# Reading substitutions in a nanobody against YbeY

The target is the endoribonuclease YbeY from Chloroflexota.

Target sequence: MVTHPPSRLTLEHPPNTPSPPQEEGIMVTLQVKRNIRLLVEKSKLLQAAQLTLDMAELAQKAELGIVIGNDEFIRSLNKKYRQVDAPTDVLSFTAGEVDPDTSDLYLGDVVISLPRAQEQANTGGHLLVEELQLLVVHGSLHLLGYDHVEASEKNKMQAAQDKILGELGVRAIGKL

Starting nanobody: EVQLVESGGGLVQAGGSLRLSCVASGITIGNYPMAWYRQPPGNERDWVATIVNDATAYADSVKGRFTVSRDNAKNTLYLQMNSLEPEDTATYYCWDYFDKIWGQGTLVTVSS

In silico complex, binder last:
């Protein structure tokens, strides 16, 4: 689900977690909110987003952020921006509508509830890291303009998601 | 079935402005990643601008002069070109990253 917050969410640096190196062009960042213990390799989440961006074959390099939080955090965003007072597993926030500028291709942020991801992994009988990679791919595809409301769009998004997950070694767990 | 049709090109004096349109049919472009490219006479196709959802990026040679935008109600991508220079002379193409299709192009000629 896609929404338009202010131009960029204010994110706090995760405690005890080194920031990934920043490279000119494609920039995938990961923030883990305070009081969240993320026990998966962060590089796998960065890889999921990076591979999704690479599949788009954009001529210029692009940037997005991944934010891992708890149910209360994502519920507050869901309430503020979608008027839905409930947690959800993932939200995608596209870059806000600011005066179009010529200098920055910032796609937006993918915000994930770790507790919801854990519950979904348990229910689906697969690893937490696999569920998180699915949610990152799903949210990143929304930032790239994919949607699954209409059947033709759903088929296109499902095919992209399946291909990306296959390359990550994560099979067939995210049906749209 | 899926087609992109560019229009709005023509002859313009240096310093002038043009607005190019790229109308999509057979698909709803929505928030698709789309781009403008240009091919100067006798040269390869060069990237000009990209739009993904609301995010935009521009080649250095056009920053501050060109603006990419879209109107989903008209299923149309736009390129507003201001302060045109003779070096902007080219055939301009729109590109759909999802369907991997090009339009037929529209010629822009900027005279001194």
């Amino acid at each position: 689900m896609v929404t338009h917050p202010p131009s960029r969410l204010t994110l706090e640096h995760p405690p005890n977690t080194p920031s990934p190196p920043q490279e000119e062009g494609i920039m995938v960042t990961l923030q883990v909110k305070r009081n969240i213990r993320l026990l998966v390799e962060k590089s796998k989440l960065l890889q999921a987003a990076q591979l999704t961006l690479d599949m788009a074959e954009l001529a210029q390099k692009a940037e997005l952020g991944i934010v891992i939080g708890n149910d209360e955090f994502i519920r507050s965003l869901n309430k503020k921006y979608r008027q839905v007072d409930a947690p959800t597993d993932v939200l995608s926030f596209t870059a806000g509508e600011v005066d179009p500028d010529t200098s920055d291709l910032y796609l937006g942020d993918v915000v994930i509830s770790l507790p919801r991801a854990q519950e979904q992994a348990n229910t689906g009988g697969h690893l937490l890291v696999e569920e998180l990679q699915l949610l990152v791919v799903h949210g990143s595809l929304h930032l790239l303009g994919y949607d699954h409301v209409e059947a033709s769009e759903k088929n296109k998004m499902q095919a992209a998601q399946d291909k990306i997950l296959g390359e990550l070694g994560v099979r067939a767990i995210g049906k749209l | 079935e899926v087609q992109l049709v560019e229009s709005g090109g023509g002859l313009v004096q240096a310093g002038g402005s043009l607005r190019l349109s790229c109308v999509a049919s057979g698909i709803t472009i929505g928030n698709y990643p789309m781009a403008w490219y240009r091919q100067p006479p006798g040269n390869e196709r060069d990237w000009v601008a990209t739009i993904v959802n609301d995010a935009t990026a521009y080649a250095d040679s056009v920053k501050g002069r060109f603006t990419v935008s879209r109107d989903n109600a008209k299923n149309t991508l736009y390129l507003q070109m201001n302060s045109l220079e003779p070096e902007d002379t080219a055939t301009y193409y729109c590109w759909d990253y999802f369907d991997k299709i090009w339009g037929q192009g529209t010629l822009v000629t900027v005279s001194s």

All structures and changes in binding described here come from computation, not from measurement. Residues are numbered sequentially along each chain, without an antibody numbering scheme.

In the starting model, the binder's CDR2 lays Val52 against target Leu58, Leu105, Leu107 and Leu144, while Thr50 hydrogen-bonds to target Gln60. In CDR3, Tyr97 rests on target Glu57 and Leu58, and Asp99 and Lys100 form salt bridges with target Lys156 and Glu57, respectively. CDR1's Tyr32 also hydrogen-bonds to that target lysine. Each round is compared with the parent sequence, the best design so far.

## Round 1: Y32Q+Y97M+D99Y

Under Y32Q+Y97M+D99Y, the interface is predicted to become neither stronger nor weaker. The binder gives up its hydrogen bond and salt bridge to target Lys156, and Met97 settles against target Ala56 and Tyr146. As the pose shifts, binder Pro33 meets target Leu144, so new packing may offset the polar losses. The parent sequence stays.

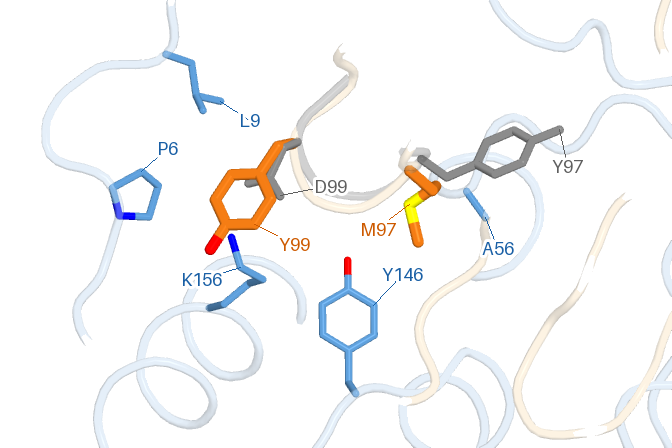
Y97M and D99Y near target Ala56, Tyr146 and Lys156, with old side chains gray, new ones orange and target residues blue. Only one of the repeated predictions is pictured each time, with dashes for its possible hydrogen bonds; some don't hold up in repeat predictions, and the text doesn't count them.

## Round 2: Y97I

The modelled interface after Y97I is plausibly more stable. Isoleucine keeps the contact with target Leu58 but loses tyrosine's contact with target Glu57 and its hydrogen bond to the target's Ala59 backbone. The binder resettles, bringing Tyr32 onto target Gly145 and Tyr146, and Phe98 onto target Ala56. This repacking may explain the gain. Y97I enters the parent sequence.

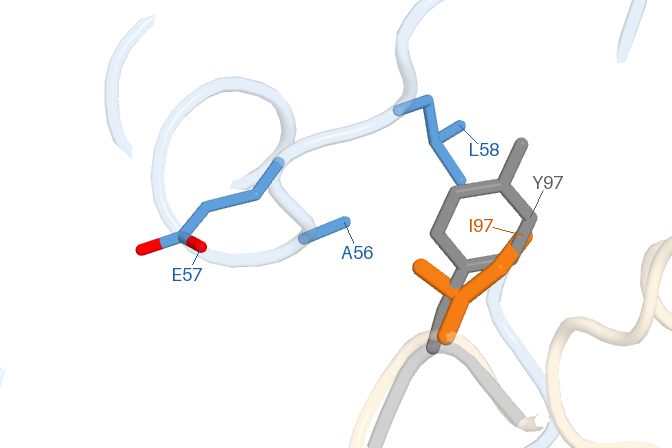
Y97I beside target Ala56, Glu57 and Leu58.

## Round 3: N31D+Y32L

With N31D+Y32L, the binder is expected to bind less readily. Both CDR1 positions still touch target Gly145, and Leu32 still reaches target Tyr146, so the contacts do not explain the decline. Neither substitution is kept.

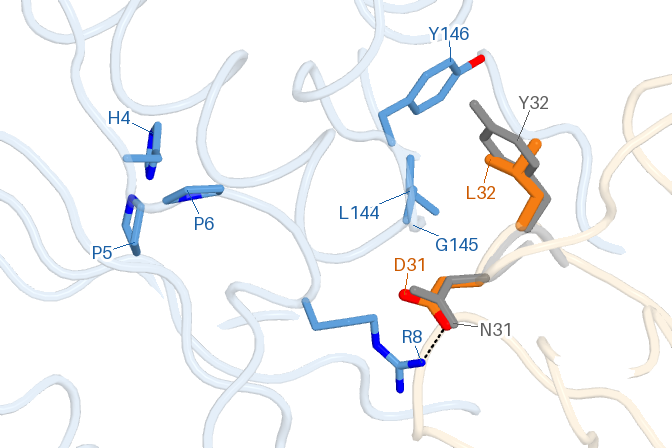
N31D and Y32L near target Leu144, Gly145 and Tyr146.

## Round 4: T28V+N31D+T50F

T28V+N31D+T50F greatly destabilizes the predicted complex, and no reliable binding arrangement emerges. In the parent, binder Thr28 has no lasting contact, Asn31 touches target Gly145, and Thr50 hydrogen-bonds to target Gln60. Phenylalanine cannot make that bond and needs more room, though any of the substitutions could contribute. All are dropped.

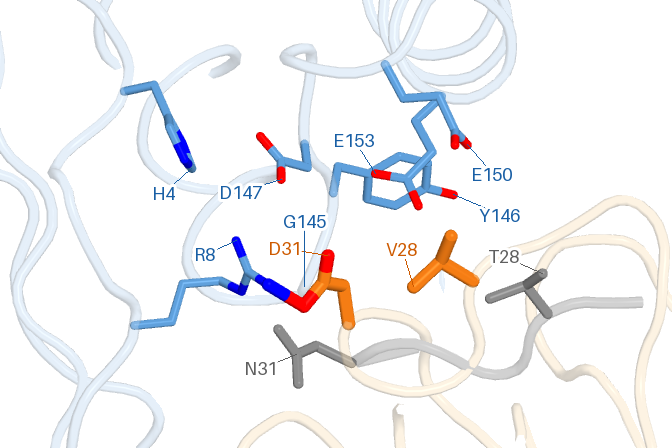
T28V and N31D with target Gly145, Tyr146, Asp147 and Glu150.

## Round 5: Y32H+D54S+I97Y

In this binder, Y32H+D54S+I97Y does not appreciably alter predicted binding. Tyr97 recovers its original contacts, and binder Asp99 pairs with target Lys156. However, His32 leaves target Gly145 and Tyr146 and only grazes target Glu153. CDR2's position 54 trades a hydrogen bond to target Thr94 for one to the neighboring Ala95 backbone. Gains and losses appear to cancel, and the parent sequence stands.

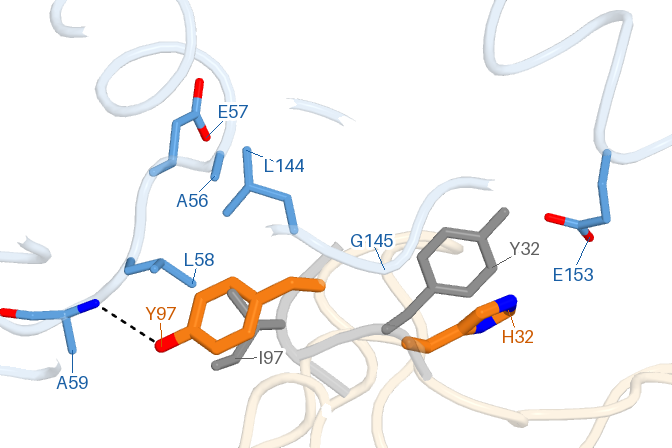
Y32H and I97Y with target Glu57, Leu58, Ala59 and Glu153.

## Round 6: T28S+N53H+I101N

Under T28S+N53H+I101N, the computed interface becomes much weaker. Binder positions 28 and 101 make no sustained contact before or after. His53 retains asparagine's contacts with target Thr94 and the His142 backbone, adding target Gly145. Yet the pose moves, pulling binder Pro33 and Val52 off target Leu58. Losing that hydrophobic cover may matter, and the set is discarded.

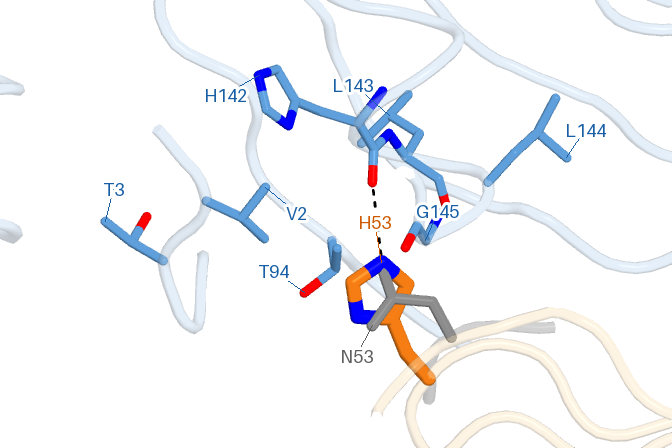
N53H among target Thr94, His142 and Gly145.

## Round 7: T50N

The interface after T50N is predicted to be far less stable. Asparagine preserves the hydrogen bond to target Gln60 but lacks threonine's methyl group and no longer packs against that residue. The binder shifts, separating Pro33 from target Leu58 and Val52 from target Leu107. In this setting, the hydrogen bond alone seems insufficient. The parent keeps Thr50.

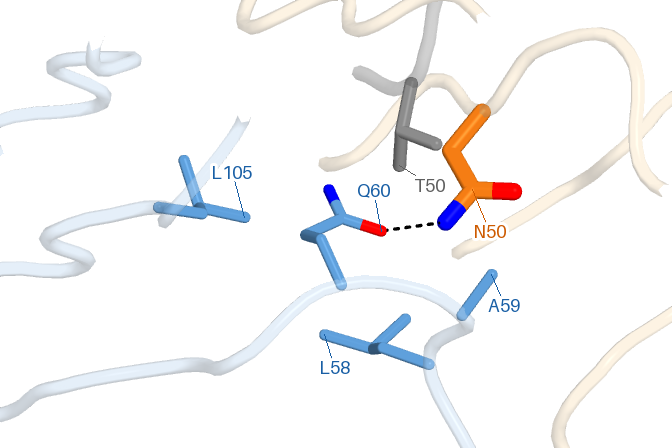
T50N beside target Leu58, Ala59, Gln60 and Leu105.

## Round 8: T50N+I97Y+F98V

Carrying T50N+I97Y+F98V, the binder is expected to bind more readily. Asn50 now both packs against and hydrogen-bonds to target Gln60. Tyr97 again spans target Glu57 and Leu58 and bonds to the Ala59 backbone, while the smaller Val98 releases target Ala56 but holds target Tyr146.

T50N was costly alone, so its effect evidently depends on its companions, perhaps because the altered CDR3 seats the binder differently. All three substitutions pass into the parent sequence.

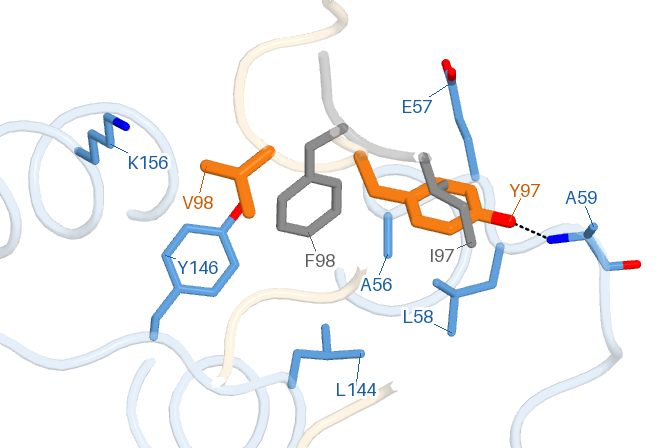
I97Y and F98V with target Ala56, Glu57, Leu58, Ala59 and Tyr146.

## Round 9: V98R

V98R destabilizes the modelled complex. Arginine keeps valine's contact with target Tyr146 and adds a salt bridge to target Glu153, but it also puts positive charge beside target Lys156, which binder Tyr32 stops touching. Repulsion may outweigh the new ion pair, a reminder to inspect a charged partner's neighbors. Val98 stays.

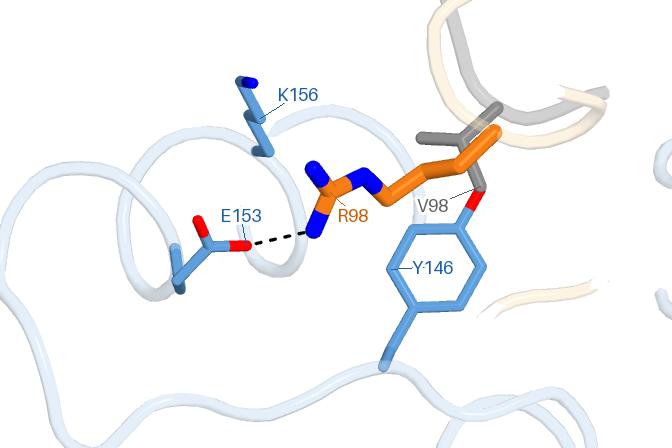
V98R with target Tyr146, Glu153 and Lys156.

## Round 10: Y32H

Here Y32H leaves predicted binding essentially unaltered. Tyrosine's packing on target Gly145, Tyr146 and Lys156 gives way to a histidine hydrogen bond with target Glu153. Binder Lys100 meanwhile swaps its salt bridge to target Glu57 for a bond to the target's Ala56 backbone. These look like even trades, and Tyr32 is retained.

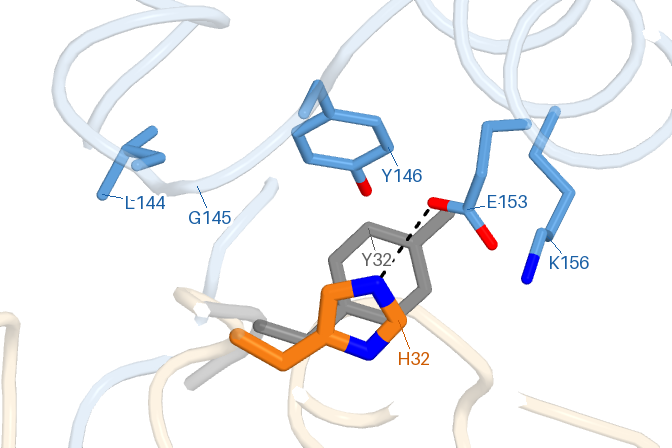
Y32H near target Gly145, Tyr146, Glu153 and Lys156.

## Round 11: N53R+D99Y

Under N53R+D99Y, the interface is predicted to become stronger. Asn53 bonded to the target's Leu143 backbone; the longer Arg53 bonds to the His142 backbone and lies against target Thr94 and Gly145. Tyr99 gives up aspartate's salt bridge but still packs on target Lys156, and binder Lys100 gains a bond to the target's Ala56 backbone.

His53 made similar contacts in round 6, so these alone cannot explain the gain. Both substitutions join the parent sequence.

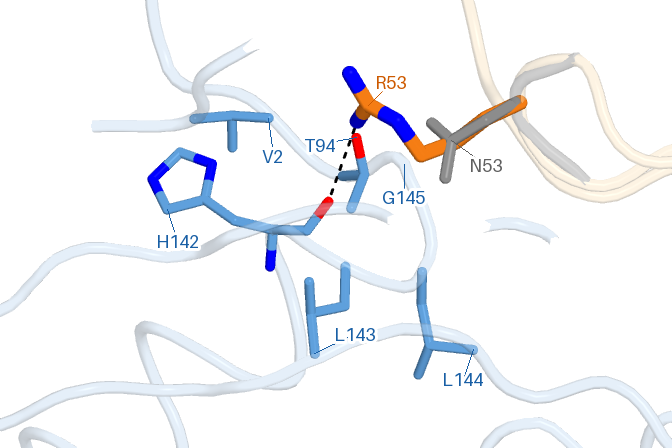
N53R with target Thr94, His142, Leu143 and Gly145.

## Round 12: A55G+Y58I+Y97T

The computed interface after A55G+Y58I+Y97T is much less stable. In CDR2, Gly55 loses alanine's packing on target Gly96, and position 58 loses its backbone hydrogen bond to target Ser103. The short Thr97 merely brushes target Ala56, abandoning target Glu57, Leu58 and Ala59. With several supports removed together, blame cannot be assigned. None is carried forward.

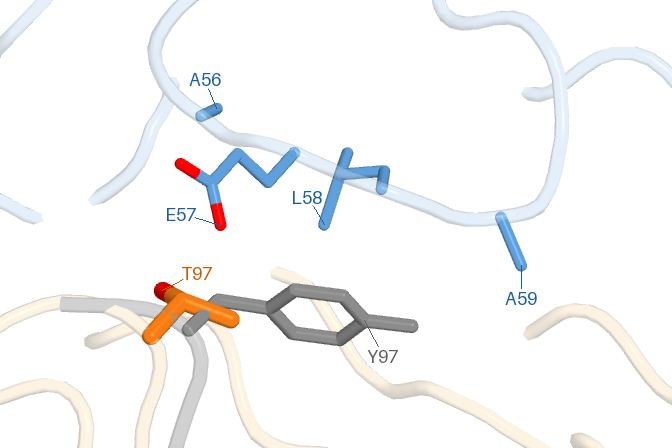
Y97T beside target Ala56, Glu57, Leu58 and Ala59.

## Round 13: P33I+A55L

With P33I+A55L, the binder is expected to bind far less readily, and its placement becomes uncertain. In the parent, Pro33 sits on target Leu58 and Ala55 on target Gly96. Larger side chains may crowd these spots, and replacing proline may loosen CDR1. The parent sequence is unchanged.

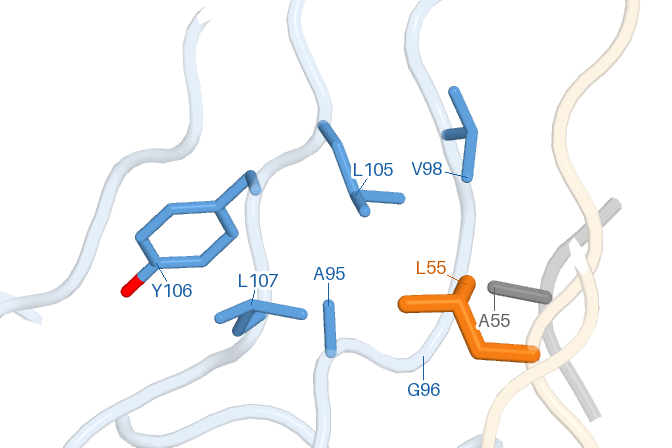
A55L with target Gly96, Val98, Leu105 and Leu107.

## Round 14: Y32H+Y99D

Y32H+Y99D leaves the predicted complex about as stable as before. His32 replaces tyrosine's glancing contacts with a hydrogen bond to target Glu153, and Asp99 restores the salt bridge to target Lys156, while binder Pro33 leaves target Leu58. That Tyr99 can be reverted here hints that Arg53 mattered more in round 11, though Y32H clouds the comparison. The parent stays.

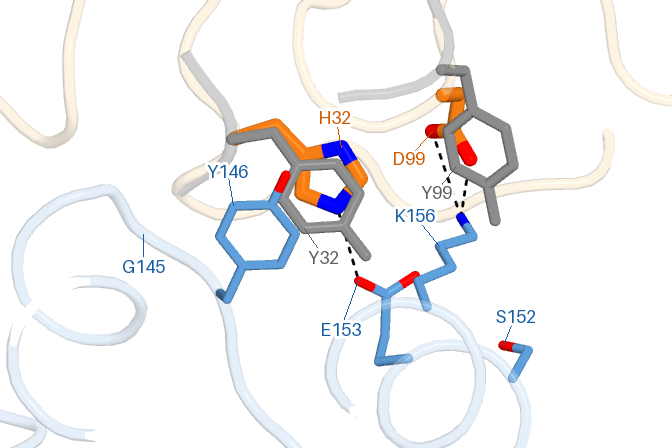
Y32H and Y99D near target Tyr146, Glu153 and Lys156.

## Round 15: P33Y+K100W

In this binder, P33Y+K100W sharply reduces predicted binding, leaving no dependable model of the complex. Lys100 had paired with target Glu57 and bonded to the backbone of target Met55 and Ala56, a role neutral, bulky tryptophan cannot reproduce. Tyrosine may also overfill proline's place on target Leu58. Both are set aside.

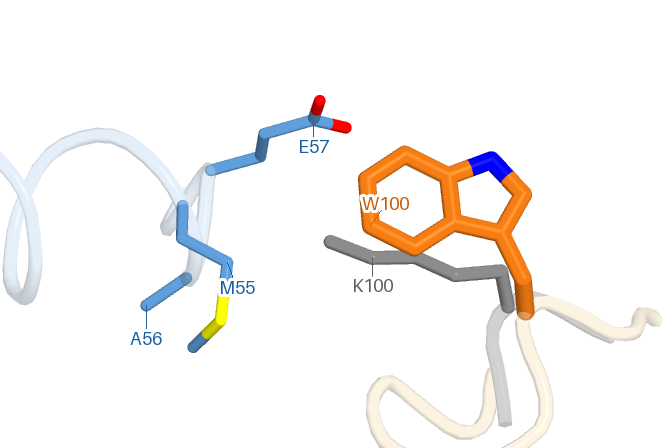
K100W laid onto the parent's pose beside target Met55, Ala56 and Glu57.

## Round 16: N50Y+Y99W

Under N50Y+Y99W, the interface is predicted to become much weaker. Trp99 packs on target Lys156 as tyrosine did. Tyr50 reaches beyond target Gln60 to Leu58, Ala59 and Leu105, but binder Pro33 leaves target Leu58, and binder Tyr97 and Lys63 lose bonds to the target backbone. The ring may be displacing its neighbors' contacts. The pair is not kept.

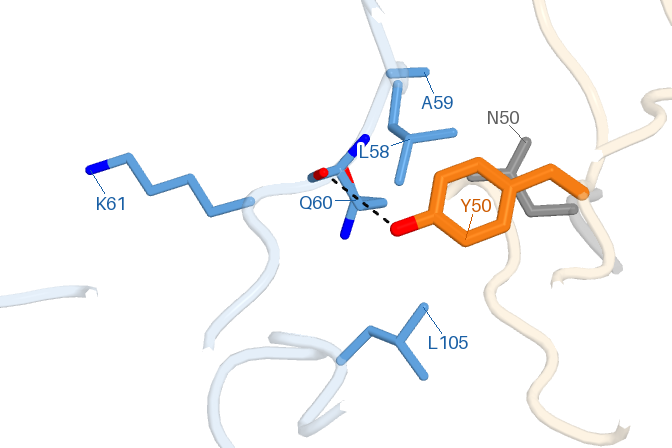
N50Y among target Leu58, Ala59, Gln60 and Leu105.

## Round 17: T28I

The modelled interface after T28I is plausibly as stable as before. Neither threonine nor isoleucine at this CDR1 position holds a contact with the target, so the added hydrophobic surface seems to have no partner. Thr28 remains.

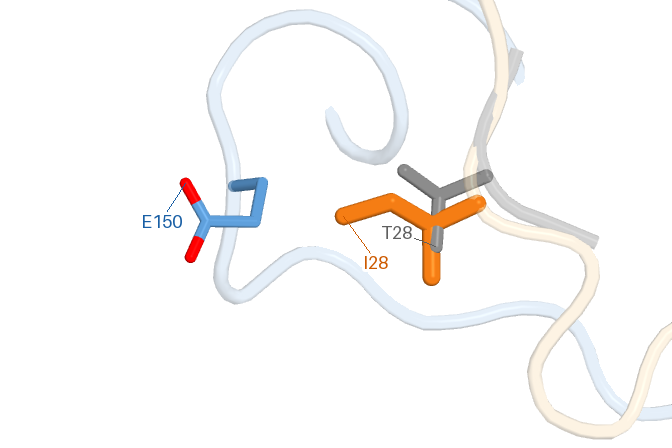
T28I with target Glu150.

## What this target wants from a binder

The best design comes from round 11. It differs from the start by T50N+N53R+F98V+D99Y and is predicted to bind far better, with a confidently modelled interface.

Final nanobody: EVQLVESGGGLVQAGGSLRLSCVASGITIGNYPMAWYRQPPGNERDWVANIVRDATAYADSVKGRFTVSRDNAKNTLYLQMNSLEPEDTATYYCWDYVYKIWGQGTLVTVSS

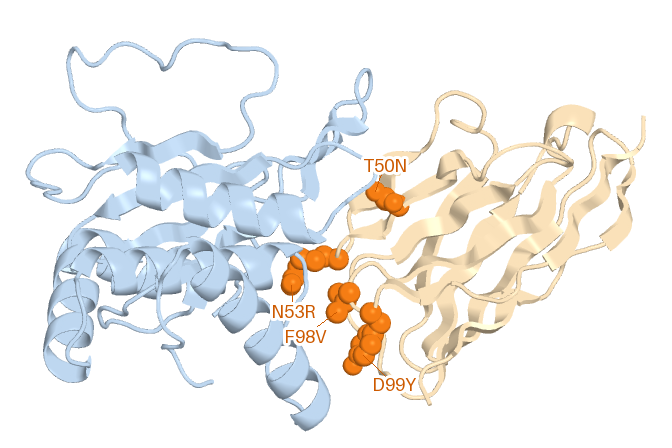
The final complex, with the target pale blue, the binder pale orange and side chains that differ from the start as orange spheres.

The predictions favor hydrophobic cover over target Leu58, supplied by binder Pro33, Val52 and Tyr97. Isoleucine also serves at 97 in an earlier parent. Facing target Gln60, they favor a small polar residue at binder position 50, with asparagine succeeding only alongside I97Y+F98V.

Around this center, the favored binder has Arg53 reaching the target's His142 backbone, a small Ala55 against target Gly96, an uncharged Val98 on target Tyr146, and a positive Lys100 beside target Glu57. Binder positions 28, 32 and 99 appear more forgiving, and a salt bridge to target Lys156 seems optional.

The predictions argue against arginine at binder position 98, close to target Lys156. They also disfavor larger side chains at binder positions 33, 50, 55 and 100, and aspartate at 31, although these were tried only in combinations.